# Mutating a nanobody against phage late control protein D

Target, phage late control protein D (GPD) from Pseudomonadota: MLVATAAPFDEHEFKQRRTASHGPITLGALFRQLTTRYGFSPRVAPELDGEPIAHIDQTNESDMAFLTRLAKRFDAVAKPVDELYVLGRKGQIKTLSGKALPDVRLSITHDNRPGDRAFISASFTETSRAKYNGAQTSWWDAAAGKQRVVMVGIAPFKVVTQRYQSEDEARSAAQGEMRRVGREGLQIDVVCPGNPSLAAEGLLLLDESWPGFMQGRWSIKTVKSRGERKGGYRSTVQASGLSV

Starting nanobody: QVQLQESGGGLVQAGGSLRLSCAASGNTYSIPIMGWYRQAPGKERELVASIITSGSTYYADSVKGRFTISRDNAKNTVYLQMNSLKPEDTAVYYCAARGFFRDNASGTLRFGYDYWGQGTQVTVSS

The predicted pose of the binder on its target:
């Protein structure tokens, strides 16, 4: 029976702290051993698969936390994606999984004070190139005897001065310029409640509780996490804007 | 610096109504959360109502059904319509906001700061 049984995943067990010793073993073999225990399908980047581990201790640490720490030792990222668990370099997660990472949604709530569990602080940075949220091109409509404009995205628009020979060319050029401008110019930093699904190459979704210019999906660049005595596990996320 | 200016307080008889207003001014770009707290003599300051940019609202149990919070996002102004007032509603009412402000040195917009008004007295006589 293969109907929609994504994984026999016991989330409580995956987060249960354990003490164990491992090795001699390869990184790929250890990763497969731990992830298949919980029903994940492992995907390992080829260049990491054979890395030797003579010995490594897991001390009072969940398998999930251990996999994250283990990946970091080899300058890699370990992250679940639906029924898969992926181990790869920054930028390889989508390629290895064949799937986009799920969104992690953040909402601003009514109880957003320092010390509250739900507390969120954030900053938003634009470079001079990031002040555009759209692109505008033009083309000559010979049948109408006039120049016409194509707009992609929302104001403010970056105007591309080259005039194109058709609407299709102008639209393709606007879409290309929008992807370039949007990707490079916007950054957020968010401090929020800890969430193990936050990882580099993932997506951060800022919902309707945020200012309109910040709403939507952001590409996570880095995640730093720490435990705090008050407020619990916290994550610091740097993310950049996405192309349309 | 963000400044909050309350208005609309005063003396009213029980069963009456008042409308409080609070306008935010200064170096602010967006204010996701605005709301009202109150403090009666000898009591702790308590959250009365708040409203988020999305329109989501919160009310303390003691005021549900009698008070209505609203906001004008274009003016950065929050309102509290207080109906069916009771002597127990007598307190100093404080406007509070959590917003983004622009750090002129870096050009960065930052969120997480609390701003408070100076308060407006509401007195409900029996």
């Amino acid at each position: 029976m293969l109907v929609a049984t994504a994984a026999p995943f016991d989330e409580h067990e995956f987060k249960q702290r354990r003490t164990a010793s491992h090795g001699p073993i390869t990184l790929g073999a250890l990763f497969r051993q731990l992830t298949t225990r919980y029903g994940f399908s492992p995907r390992v980047a080829p260049e990491l698969d054979g890395e030797p581990i003579a010995h490594i201790d897991q001390t009072n640490e969940s398998d999930m936390a251990f996999l994250t720490r283990l990946a970091k030792r080899f300058d890699a990222v370990a992250k679940p994606v639906d029924e898969l668990y992926v181990l790869g370099r920054k930028g390889q997660i989508k390629t290895l999984s064949g799937k986009a990472l799920p969104d992690v949604r953040l909402s601003i709530t009514h109880d957003n004070r320092p010390g509250d569990r739900a507390f969120i602080s954030a900053s938003f940075t634009e470079t001079s190139r990031a002040k555009y949220n759209g692109a505008q091109t033009s083309w000559w409509d010979a049948a109408a005897g006039k120049q016409r404009v194509v707009m992609v995205g929302i104001a403010p628009f970056k105007v591309v001065t080259q005039r194109y020979q058709s609407e299709d060319e102008a639209r393709s050029a606007a879409q290309g310029e929008m992807r370039r401008v949007g990707r490079e110019g916007l950054q957020i930093d968010v401090v929020c409640p800890g969430n193990p699904s936050l990882a580099a190459e993932g997506l951060l979704l800022l919902d309707e509780s945020w200012p309109g210019f910040m709403q939507g999906r952001w590409s996570i660049k880095t995640v730093k996490s720490r435990g705090e005595r008050k407020g619990g596990y916290r994550s610091t996320v740097q993310a950049s804007g996405l192309s349309v | 610096q963000v400044q909050l200016q309350e208005s609309g307080g005063g003396l009213v008889q029980a069963g009456g109504s008042l409308r409080l207003s609070c306008a935010a001014s200064g170096n602010t770009y967006s204010i996701p959360i605005m709301g009202w707290y109150r403090q009666a003599p000898g009591k702790e300051r308590e959250l009365v109502a708040s409203i988020i940019t999305s329109g989501s609202t919160y009310y303390a149990d003691s005021v549900k059904g009698r008070f209505t919070i609203s906001r004008d996002n274009a003016k950065n102004t929050v309102y509290l319509q207080m109906n069916s007032l009771k002597p127990e509603d007598t307190a100093v009412y404080y406007c509070a906001a959590r917003g983004f402000f622009r750090d002129n040195a870096s050009g960065t917009l930052r969120f997480g700061y609390d701003y408070w008004g100076q308060g407006t007295q509401v007195t409900v006589s029996s």

The site combines a target loop (Ile108 to Pro114), a strand (Ser121 to Glu126) and a hydrophobic patch (Pro211, Phe213, Met214). Numbering is sequential along each chain, not an antibody scheme. Every structure here is modeled, and every binding outcome is a prediction drawn from those models.

## S30G + F100L + T108N + F111S

Q: What happens when CDR1 loses a serine and CDR3 trades away a threonine and two phenylalanines?

A: Predicted affinity decreases sharply, and no reliable pose emerges. In the parent sequence, Ser30 and Phe100 rest on target Pro211, Thr108 hydrogen-bonds to target Thr125, and Phe111 covers target Ile108. Lost packing is a plausible cause.

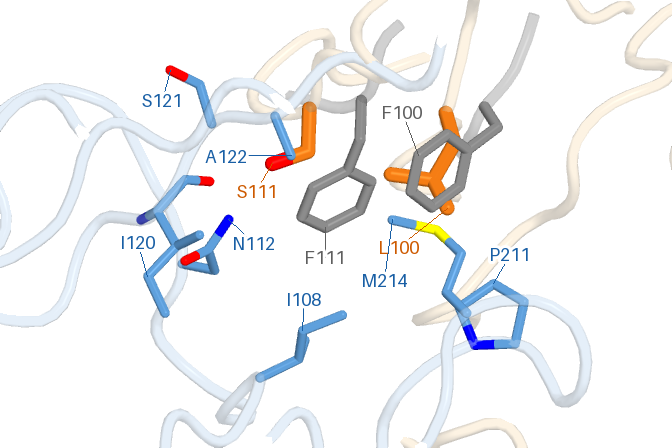
F111S and F100L overlaid on the earlier pose near target Ile108 and Pro211, with old side chains gray, new ones orange and target residues blue. Only one of the repeated predictions is pictured each time, with dashes for its possible hydrogen bonds; a bond that most other predictions lack is treated as absent in the text.

## Y29I + R98W

Q: Do isoleucine in CDR1 and tryptophan in CDR3 help?

A: The variant ranks far worse and cannot be placed confidently. It gives up Tyr29's ring against target Phe213 and Arg98's hydrogen bond to the target Asn112 backbone; either could matter.

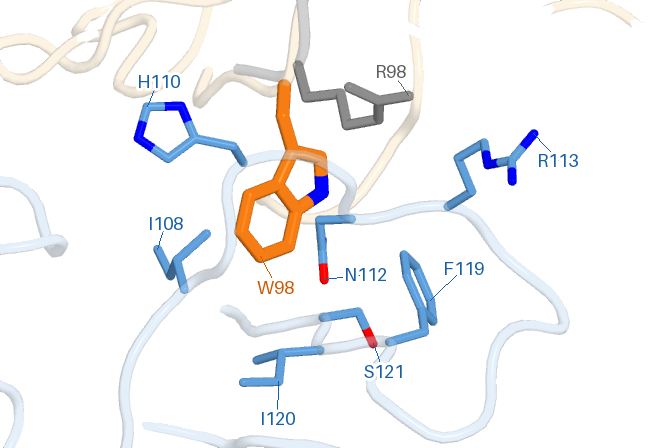
R98W near target Asn112 and Arg113.

## I33W + I52L + Y58K + G107K

Q: How do mutations across all three CDRs fare?

A: Predicted affinity increases, making this the parent sequence. Binder Trp33 exchanges isoleucine's contact with target Ile108 for packing and a backbone hydrogen bond at target His110. Binder Leu52 and Lys58 retain contact with that histidine, and Lys58 adds a salt bridge to target Asp111. Binder Lys107 only grazes the strand. The new polar contacts may share the credit.

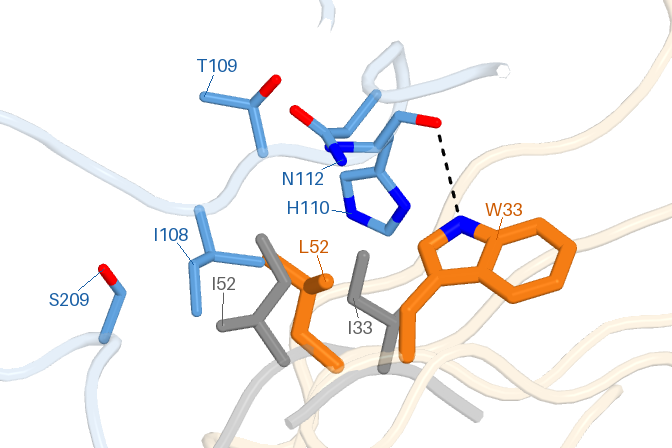
I52L and I33W around target Thr109 and His110.

## K58R + F111G

Q: What if CDR2's lysine becomes arginine and CDR3 loses a ring?

A: Predicted affinity is about level, so the parent sequence stays. Binder Arg58 preserves the salt bridge. Binder Gly111 loses packing on target Ile108 and Ile120 but keeps the backbone hydrogen bond to target Ala122, which needs no side chain. New Trp33 contacts with the target loop may compensate.

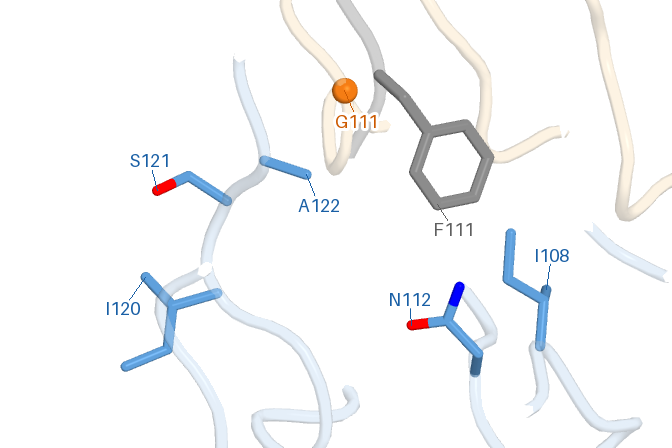
F111G beside target Ile108, Ile120 and Ala122.

## Y29F + S50Q

Q: Can CDR1 spare a hydroxyl while a CDR2 serine grows?

A: Predicted affinity is much lower, with no dependable pose. Binder Phe29 retains the ring that met target Phe213, so suspicion falls on Gln50, perhaps too long to replace serine's hydrogen bond to target His110.

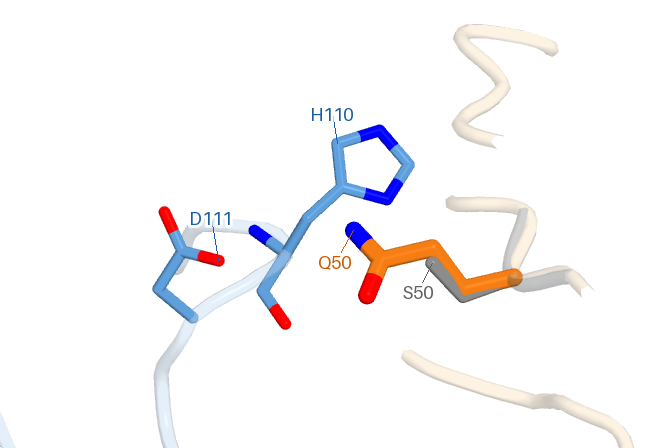
S50Q overlaid on the earlier pose by target His110 and Asp111.

## R98Q + R110H

Q: What follows from replacing two CDR3 arginines?

A: This variant ranks better and becomes the parent sequence. Binder Arg98 sat close to the like-charged target Arg113; neutral glutamine probably relieves that repulsion while hydrogen-bonding to target Asn112. Binder His110 bonds to target Ser123, which the arginine only brushed.

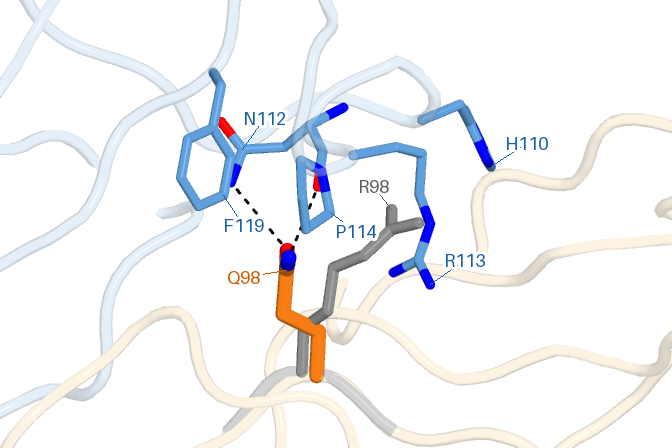
R98Q near target Asn112 and Arg113.

## I51L + K58R

Q: Do conservative CDR2 swaps matter?

A: The ranking hardly moves, and neither is kept. Binder residue 51 remains marginal to target His110, while Arg58 bridges to target Asp111 as lysine does. Either positive side chain seems to serve.

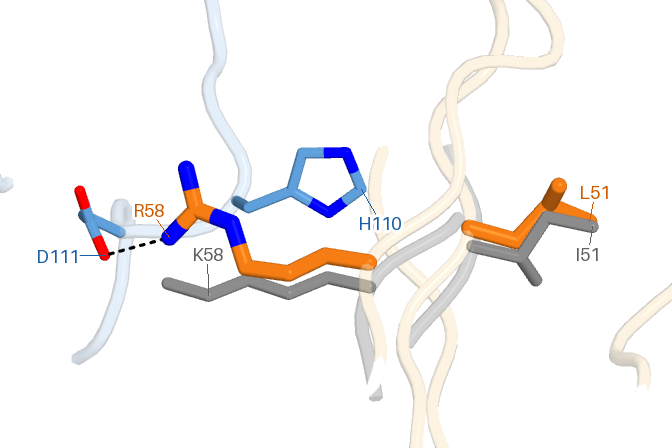
K58R and I51L near target His110 and Asp111.

## W33Y + D114L

Q: How about a smaller CDR1 aromatic and one less CDR3 acid?

A: Predicted affinity is higher, and both mutations carry forward. Binder Tyr33 still packs against target His110 and Arg113, but its hydrogen bond moves from the former's backbone to the latter. Binder Leu114 replaces aspartate's salt bridge to Arg113 with packing. Arginine's charged tip and hydrocarbon stem may suit this pairing.

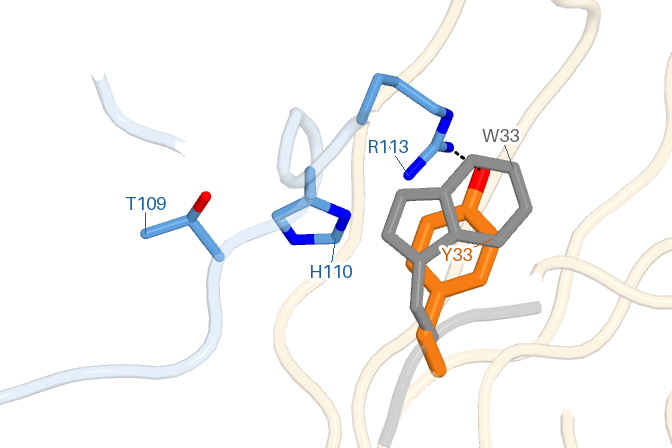
W33Y between target His110 and Arg113.

## R102Y + F111Y + G112R + L114H

Q: Can CDR3 accommodate these mutations together?

A: Predicted affinity decreases greatly. Binder Tyr111 and His114 keep their predecessors' contacts, while Tyr102 and Arg112, at already peripheral positions, make no lasting ones. Binder Tyr33 loses target Arg113, though the contacts do not fully explain the drop.

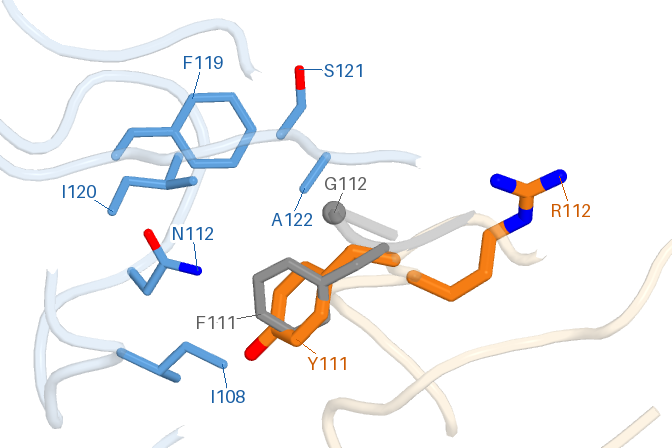
F111Y and G112R near target Ile108, Phe119 and Ala122.

## Q98R + H110R

Q: What if both CDR3 arginines return?

A: The result ranks far worse. Binder Arg98 gains contacts with target Phe119 and Ile120, yet Tyr33 loses its hydrogen bond to target Arg113 and Leu114 its packing there. Binder residue 110 only skims the strand either way, suggesting that Arg98 unsettles the arrangement around Arg113.

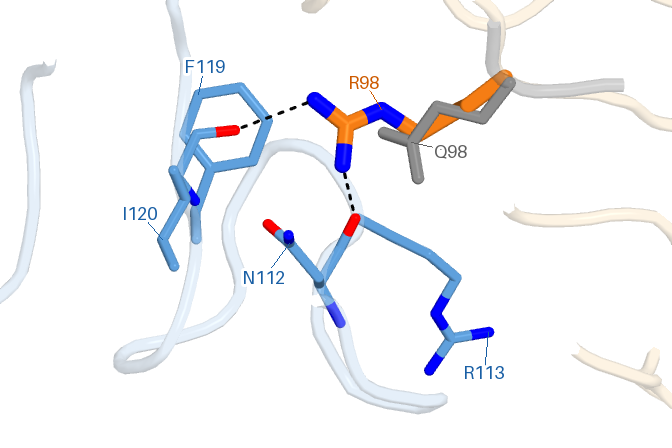
Q98R among target Asn112, Arg113, Phe119 and Ile120.

## P32A + L114F

Q: Does a looser CDR1 suit a bulkier CDR3 residue?

A: Predicted affinity is lower. Binder Ala32 touches target Pro211, whereas proline touched Ile108. Binder Phe114 adds target Asn112 to leucine's Arg113 contact, but Tyr33 and framework Tyr37 lose their hydrogen bonds to that arginine, possibly outweighing the gain.

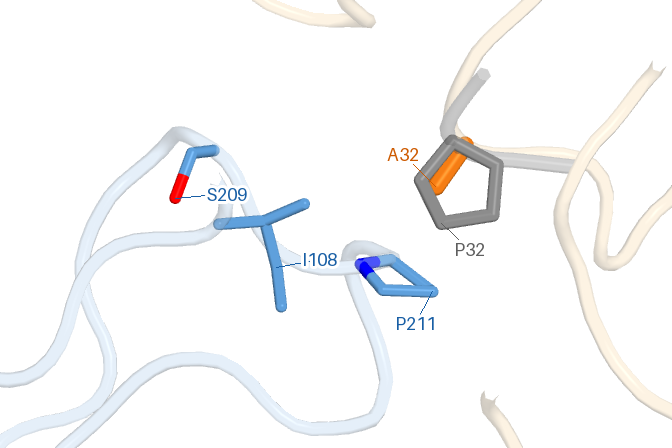
P32A near target Ile108 and Pro211.

## Y33I + H110R

Q: What do the original residues do at these CDR1 and CDR3 positions?

A: Predicted affinity is essentially unchanged, and the parent sequence stands. Binder Ile33 leaves target His110 and Arg113 for Ile108, Arg110 stays peripheral, and binder Thr108 regains its bond to target Thr125. Tyr33 thus looks replaceable, and the tolerated Arg110 points further to position 98 in the earlier double reversal.

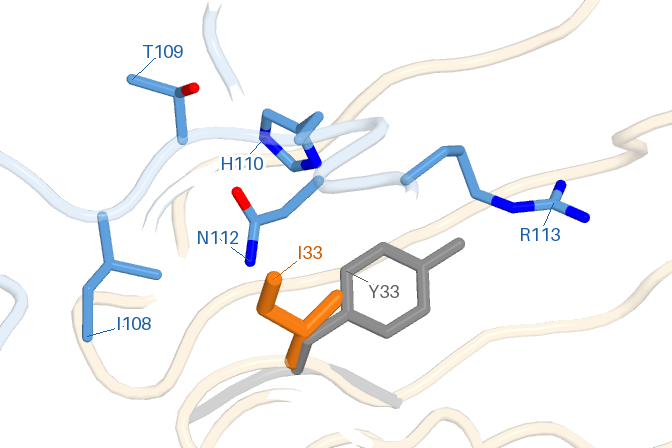
Y33I near target Ile108, His110 and Arg113.

## P32N + Y33R

Q: Can these CDR1 neighbors turn more polar?

A: The variant ranks much worse, and the pose shifts. Binder Asn32 and Arg33 hydrogen-bond to the target backbone, at Ser209 and at Ile108 and Thr109 respectively. Apparently this cannot repay the lost proline packing on Ile108, the lost tyrosine bonds to Arg113 and the broken link from binder Ser50 to target His110.

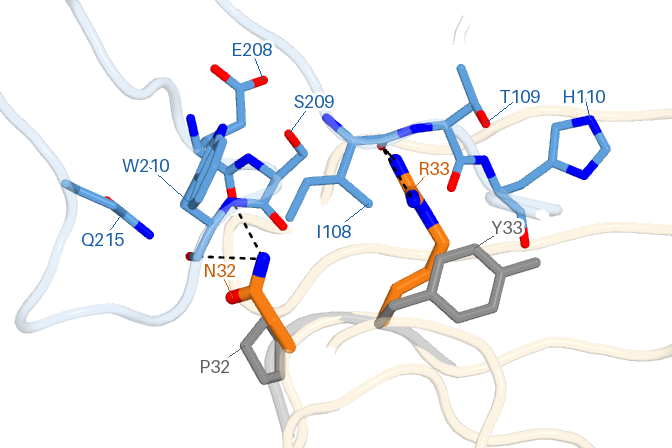
Y33R and P32N near target Ile108, Thr109 and Ser209, with the old binder overlaid on the new pose.

## Y29I + L52Y

Q: What about removing a ring from CDR1 and adding one to CDR2?

A: Predicted affinity decreases steeply, leaving no trustworthy pose. Binder Ile29 may poorly replace tyrosine against target Phe213, or Tyr52 may crowd target Thr109 and His110, where leucine fits.

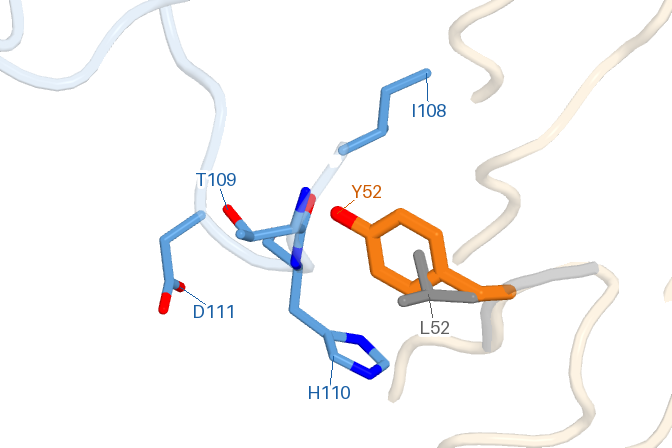
L52Y overlaid on the earlier pose by target Thr109 and His110.

## The resulting nanobody

The best design carries I33Y + I52L + Y58K + R98Q + G107K + R110H + D114L and ranks far better than the start, with a confidently predicted interface.

Final sequence: QVQLQESGGGLVQAGGSLRLSCAASGNTYSIPYMGWYRQAPGKERELVASILTSGSTKYADSVKGRFTISRDNAKNTVYLQMNSLKPEDTAVYYCAAQGFFRDNASKTLHFGYLYWGQGTQVTVSS

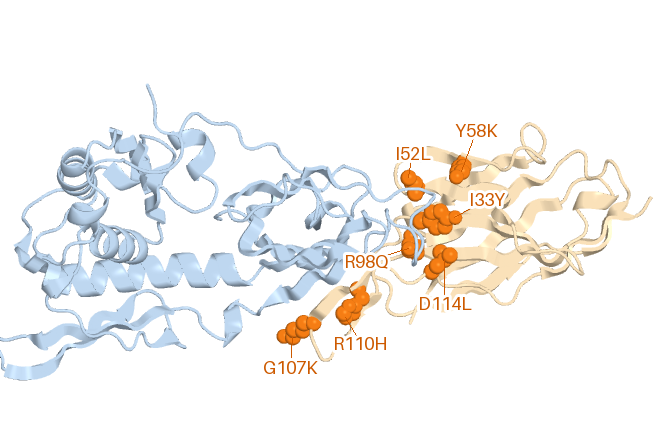
The final complex, with the target pale blue, the binder pale orange and mutated side chains as orange spheres.

## What this target wants

The predictions favor surrounding the target loop. Target His110 takes hydrogen bonds from binder Ser50 and Ser56 and packing from Leu52, while Asp111 pairs with lysine or arginine at binder position 58. Around target Asn112 and Arg113, uncharged partners fare well: Gln98, Leu114, Tyr37 and Tyr33, although isoleucine is tolerated at 33.

Binder Tyr29, Phe100 and Leu109 cover the hydrophobic patch, and the backbones of binder residues 109 and 111 pair with the target strand.

The models discourage arginine at binder position 98, replacing Tyr29 or Pro32, and enlarging positions 50 or 52. Each was tested only alongside other mutations, so these cautions remain inferences.